Q: The target is the cyanophage baseplate Pam3 plug gp18 domain-containing protein.

Target sequence: MQSKKRLDGERMEAIKFNDANDIVTKVVLDNVQYRIRLTWNAVGEFWTLHLWDNDKKPLCCNLKIVPNFPLLMNHHRPGIPSGELIVLTDLEKITRSSFSNGAASLIYVTEAEFYGETV

Starting antibody Fv: VH: QVQLQQSGPRLVRPSQTLSLTCAISGDSISNTDVAWSWIRQSPSRGLEWLGRTYYYRKWYNDYAVSVKSRITVNPDTSRNQFTLQLNSVTPEDTALYYCARDKESESIGLPTVFDYWGQGTLVTVSS VL: QSALTQPASVSGSPGQSITISCTGTSSDVGFGKLLNWYQQHPDKAPKVLLYETNKRASGVSSRFSGSKSGNTASLTISGLQAEDQADYHCSSHTIFTPPVFGGGTKLTVL

Computed backbone of the complex, before any changes:
């Protein structure tokens, strides 16, 4: 059994990134390379997520991270992954340290996993 | 007021296809805020969600792993209804079958609660 | 499928309060999960009582309340009445999977 997979829903593989206020990490979503930029807004006390292609061209930017909400839901178009980016947490509010202390996790869920099979 | 009216045969032979229809009044099958599900109930298994169909940018089907190889749920927009087809049935498929509306949650924006149910159809699979 | 565990039966006298539990693993009840409760009278379809753990459906008495702590969700019925005698089902829903139901609890009003 693969204990690091989504088998039990709580052991999903998180997208890893450094503990900093402004971070870019490379990810593979649907077998395509992307870059994710995460920025902490210290004044508003929230994280934002920006999605770029591998050549650092912006695809979808300034998404405010809200607990347990599919971030790409209203942004699907050519070039954007067909699945969903979600921050899973039991917290009412995601703080600066929530990712580094493991209280929140950024995951990607495929179109089939999140929406189902297309008709 | 939303009402779901079920119809279909109540006796099916093993290896045949179970077919049920759920007619919708008071809502549209194309309502983007809901999904349309089939659920069954038996003494040994309790309530068991089988699958759904819904429209959000395109039509999607989503099926329980236990029946995924045998199930089809089809929307019929012209008649405002949806159907369940379950192939290759066995006596273990004997159950009380319900259709239900799966309403969008305020928290995640996706259907998560069954707020209206059909009257139920007891389907017996027997040789 | 992981099952949500409910007691098979509970009982109470009119006017008392009772609690029905629904226990699973953190994958069933934990973060990102929505907990619903359904009431089912004999020969009737289930009817939603609570959704999102503690929100009452339209027309549901304030005598019904819900909570979640750790891996256990609870339905509490205060001021128990004869009409509350029914089966009660919990369900757990993840943000990307359909609900899983508990085995059900038969409530008897003595």

A: Every structure and outcome here is computed, and none is measured.

Q: With each chain numbered sequentially, H: for heavy and L: for light, what does L:Gly30→Lys/L:Ile95→Ser do?

A: It underperforms the starting design badly in silico. Originally L:Gly30 grazes target Asp90 and L:Ile95 rests against target Ile86. Polar serine may forfeit that hydrophobic contact, but the variant has no reliable pose, and neither change can be blamed alone.

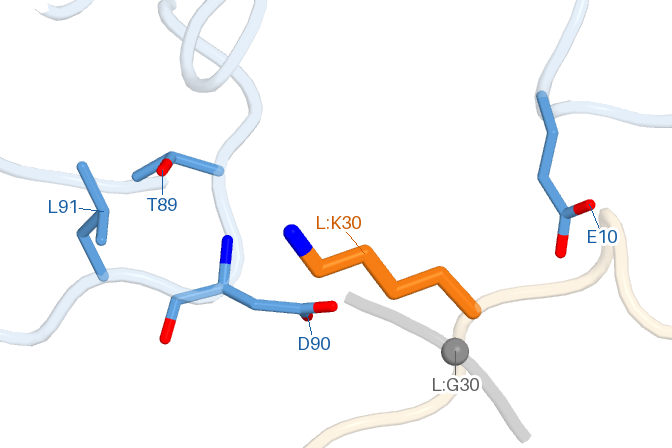
L:Gly30→Lys is overlaid on the earlier pose near target Glu10, Thr89, Asp90 and Leu91, with the old residue gray, the new orange and the target blue. Here and below, any dashes link polar atoms that lie close in one sampled model; the text follows the consensus of the predictions, so the two can differ.

Q: What about L:Gly30→Ile alone?

A: It is predicted to be harmless, with no gain. Isoleucine only brushes target Asp90, as glycine does, so there seems to be spare room here. The starting design remains the baseline.

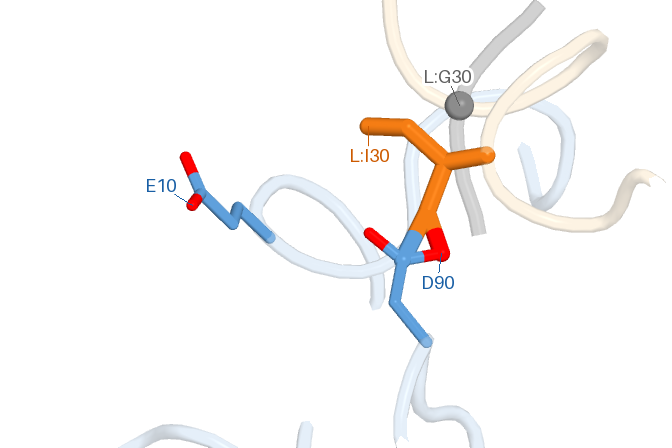
L:Gly30→Ile is shown with target Glu10 and Asp90.

Q: How does H:Glu104→Met/L:Phe31→Tyr fare?

A: It far outperforms the baseline in silico, and both changes carry forward. The contacts do not explain why. Neither residue at H:104, in CDR-H3, touches the target steadily. L:Phe31 lies against target Leu88, Thr89 and Asp90, with a backbone hydrogen bond to Asp90, whereas tyrosine keeps only the Asp90 packing. L:Phe96 also loses contact with target Phe114.

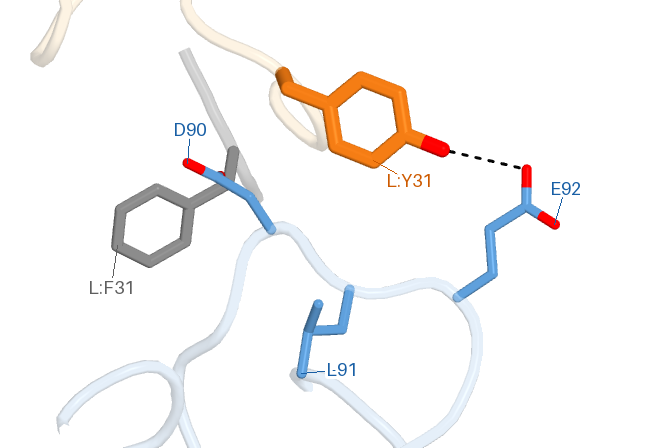
L:Phe31→Tyr appears beside target Asp90, Leu91 and Glu92, with the old binder overlaid on the new pose.

Q: And H:Arg57→Gln/H:Gly109→Phe?

A: The pair is expected to hurt and is dropped. Phenylalanine packs against target Met73, Phe114 and Tyr115, a patch glycine hardly reaches, but neighbouring H:Leu110 loses its contact with Phe114. Glutamine only skims target Met73 and His76, where arginine rests against His76. Either loss might outweigh the new packing.

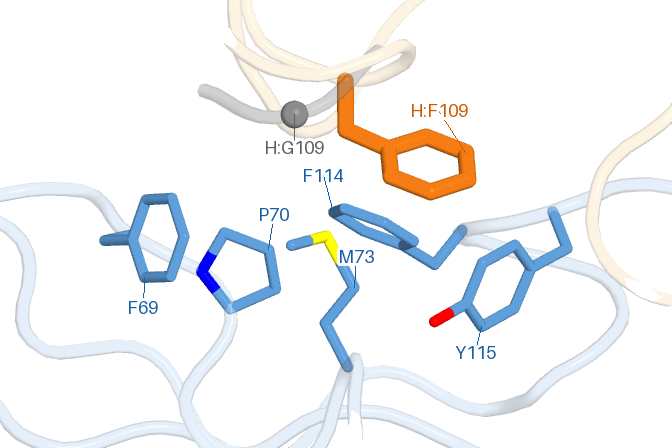
H:Gly109→Phe is shown among target Phe69, Pro70, Met73, Phe114 and Tyr115.

Q: What happens with H:Tyr60→Ile?

A: It is predicted to be very harmful, so the baseline stays. This CDR-H2 tyrosine hydrogen-bonds to target Glu111 and packs against Glu111, Tyr115 and Thr118. Isoleucine has neither the hydroxyl nor the broad ring, which may be why no dependable pose emerges.

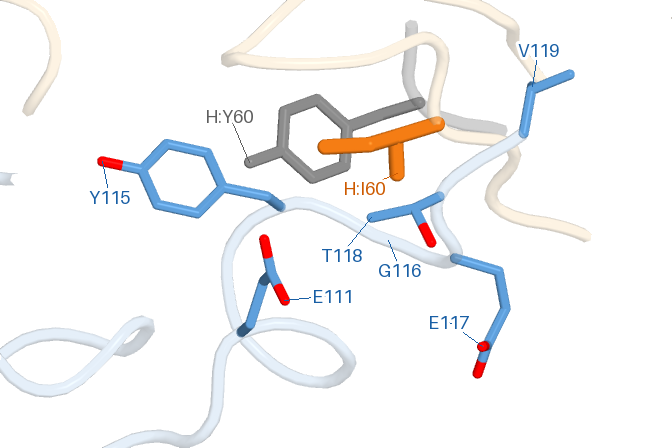
H:Tyr60→Ile is overlaid on the earlier pose beside target Glu111, Tyr115 and Thr118.

Q: What does the reversal L:Tyr31→Phe show?

A: It roughly matches the baseline in silico, and tyrosine stays. Phenylalanine keeps the contact with target Asp90 and adds Leu88, while H:Ile108 picks up target Asn68. Since either ring serves, the earlier gain probably comes from replacing H:Glu104.

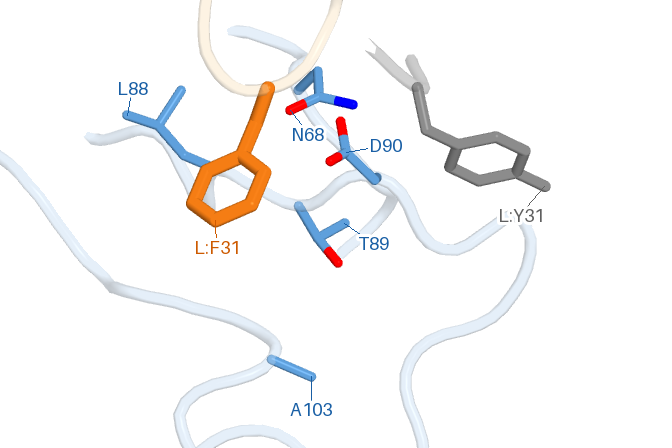
L:Tyr31→Phe appears near target Asn68, Leu88, Thr89 and Asp90, with the old binder overlaid on the new pose.

Q: How does the round with H:Lys58→Gly/H:Tyr60→Gly go?

A: It is expected to hurt severely and is discarded. Glycines can supply neither the lysine's salt bridge to target Glu111 nor the tyrosine's hydrogen bond and packing, and they may loosen the loop. The antibody cannot be placed with confidence, and the cost of losing the lysine alone is unknown.

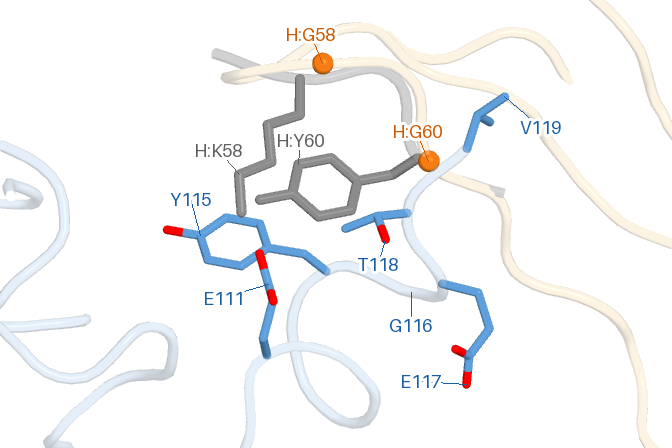
H:Lys58→Gly/H:Tyr60→Gly is superimposed on the earlier pose near target Glu111 and Tyr115 through Val119.

Q: And H:Tyr60→Leu?

A: Leucine underperforms by a wide margin in silico, so tyrosine is kept. No trustworthy pose is found. Like isoleucine, leucine cannot hydrogen-bond to target Glu111 or offer a flat ring to Tyr115, which suggests that hydrophobic bulk is not enough.

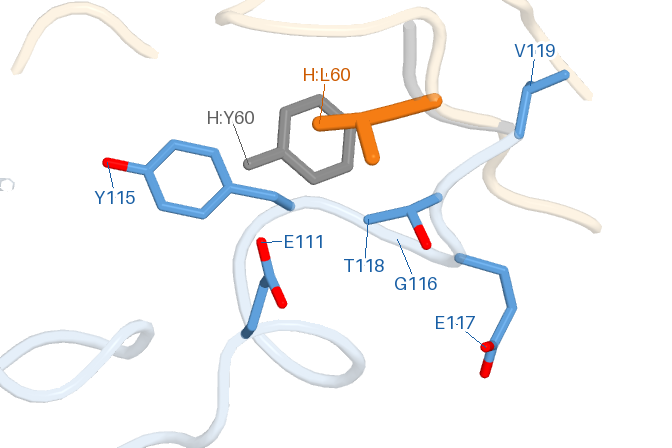
H:Tyr60→Leu is set on the earlier pose with target Glu111, Tyr115 and Thr118.

Q: What about H:Tyr60→Lys/L:Tyr31→Asp?

A: This pair is predicted to be strongly harmful, and the baseline holds. Again the pose is uncertain. Lysine could in principle pair with target Glu111 but lacks the ring, while aspartate replaces a ring resting on target Asp90 with a like charge. Either or both could be responsible.

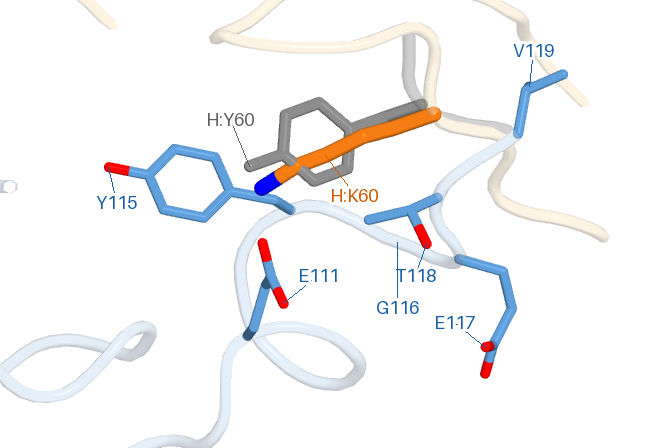
H:Tyr60→Lys is overlaid on the earlier pose near target Glu111 and Tyr115 through Val119.

Q: What does H:Tyr54→Val do?

A: It is expected neither to help nor to hurt, and is not adopted. Tyrosine packs against target Tyr115 and hydrogen-bonds to its backbone. Valine makes no lasting contact, while elsewhere L:Tyr31 gains target Leu88. That hydrogen bond therefore looks dispensable.

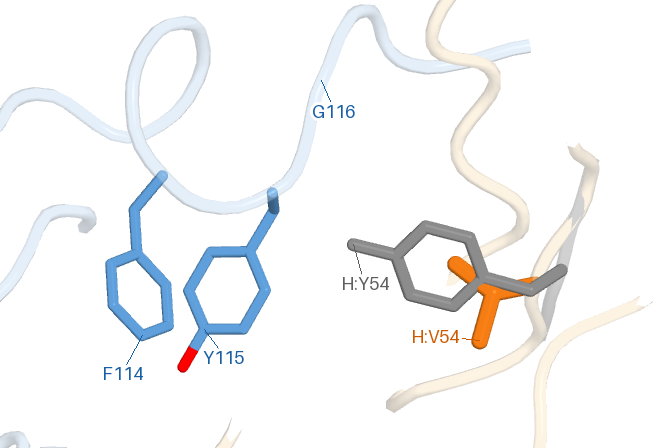
H:Tyr54→Val is shown with target Phe114, Tyr115 and Gly116.

Q: How about H:Tyr56→Trp/H:Arg57→Gly?

A: The variant underperforms in silico and is set aside. Tryptophan retains the packing against target Met73 and Tyr115 but loses the hydrogen bond to the Met73 backbone, and glycine gives up target His76. Both rounds that remove H:Arg57 fare worse, hinting that it matters, though neither isolates it.

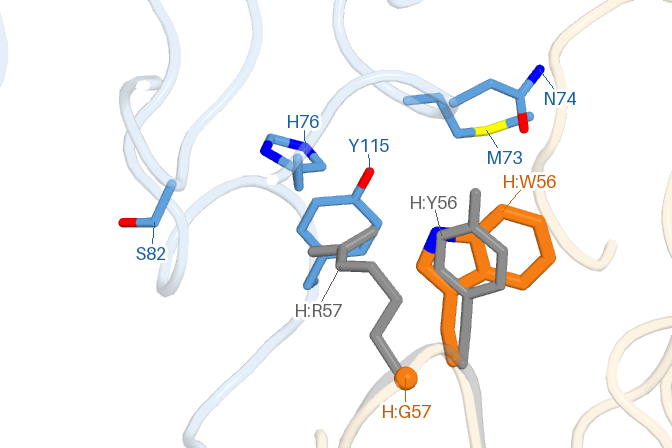
H:Tyr56→Trp/H:Arg57→Gly appears with target Met73, Asn74, His76 and Tyr115.

Q: And L:Ile95→Val?

A: Trimming this side chain is predicted to be harmless, though no better, so isoleucine stays. In the baseline it touches target Ile86 and Phe114, and valine keeps only Phe114. A smaller hydrophobic residue apparently suffices on this nonpolar patch.

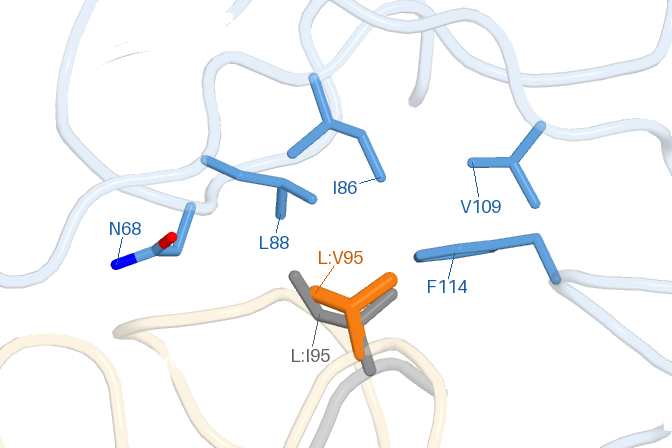
L:Ile95→Val is shown among target Asn68, Ile86, Leu88, Val109 and Phe114.

Q: What comes of H:Met104→Lys?

A: It performs about level with the baseline in silico, and methionine remains. Methionine has no stable contact, and lysine merely grazes target Met73. With both tolerated, the earlier benefit may lie in removing glutamate's negative charge rather than in anything particular to methionine.

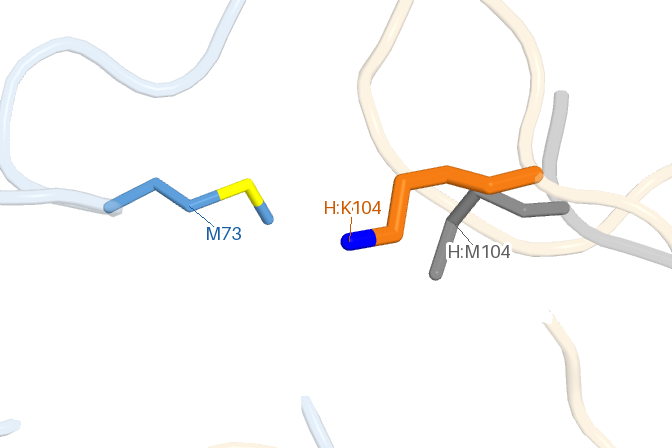
H:Met104→Lys is shown beside target Met73.

Q: How does H:Tyr54→Leu fare?

A: It is predicted to be helpful and becomes the baseline. Leucine gives up the backbone hydrogen bond to target Tyr115 and only brushes that residue, while L:Phe96 loses target Val109. These losses do not explain a gain. Leucine may fit the local space better than bulky tyrosine or short valine, but that is conjecture.

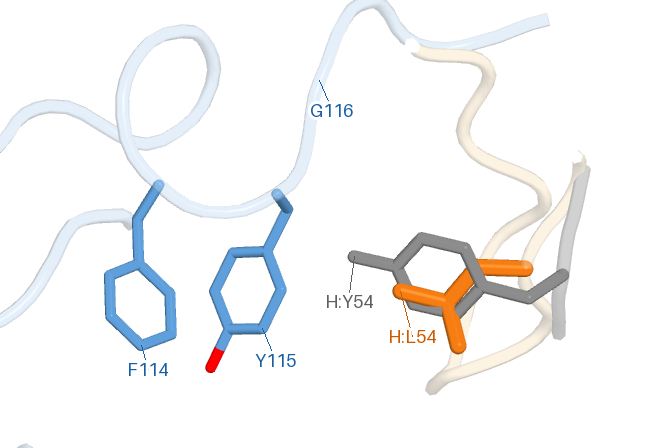
H:Tyr54→Leu appears with target Phe114, Tyr115 and Gly116.

Q: And H:Ser107→Arg/L:His93→Gln?

A: Together they outperform the baseline in silico, and both are kept. Arginine, like serine, only skims target Pro67, Asn68 and Phe69, and neither residue at L:93 makes steady contact. L:Phe96 regains target Val109, so the effect may be indirect, and neither change can be credited alone.

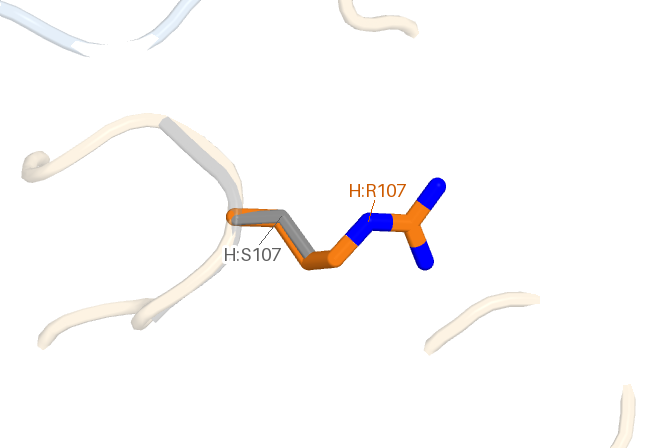
H:Ser107→Arg is shown with no target residue near enough to draw.

Q: Which design is best overall?

A: The one carrying H:Tyr54→Leu/H:Glu104→Met/H:Ser107→Arg/L:Phe31→Tyr/L:His93→Gln. It far outperforms the start in silico, with a confidently predicted interface.

Final sequence: VH: QVQLQQSGPRLVRPSQTLSLTCAISGDSISNTDVAWSWIRQSPSRGLEWLGRTLYYRKWYNDYAVSVKSRITVNPDTSRNQFTLQLNSVTPEDTALYYCARDKMSERIGLPTVFDYWGQGTLVTVSS VL: QSALTQPASVSGSPGQSITISCTGTSSDVGYGKLLNWYQQHPDKAPKVLLYETNKRASGVSSRFSGSKSGNTASLTISGLQAEDQADYHCSSQTIFTPPVFGGGTKLTVL

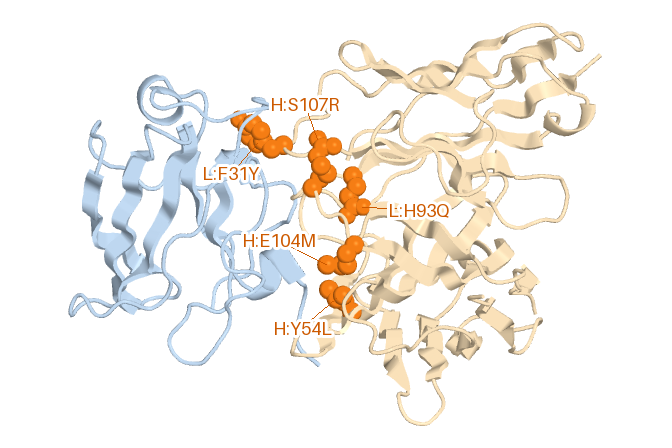
The whole final complex shows the target in pale blue and the binder in pale orange, with side chains that differ from the start as orange spheres.

Q: What does this target want from a binder?

A: The predictions favor an interface built around CDR-H2. H:Tyr60 offers a hydroxyl to target Glu111 and a ring to Tyr115, while positively charged H:Lys58 pairs with the same glutamate. H:Tyr56 and H:Arg57 hydrogen-bond to the backbones of target Met73 and His76, and H:Trp59 and H:Asn61 bond backbone to backbone with target Val119 and Glu117.

They also favor hydrophobic side chains at H:110, L:95 and L:96, covering target Phe114, Ile86, Met12, Ile107 and Val109. Either tyrosine or phenylalanine suits L:31, leucine does best of those tried at H:54, and H:Arg107 with L:Gln93 is favored as a pair.

They disfavor aliphatic replacements for H:Tyr60 and, by inference, glutamate at H:104. Removing H:Lys58 or H:Arg57, or placing serine at L:95 or aspartate at L:31, also looks risky, though that evidence comes only from paired changes.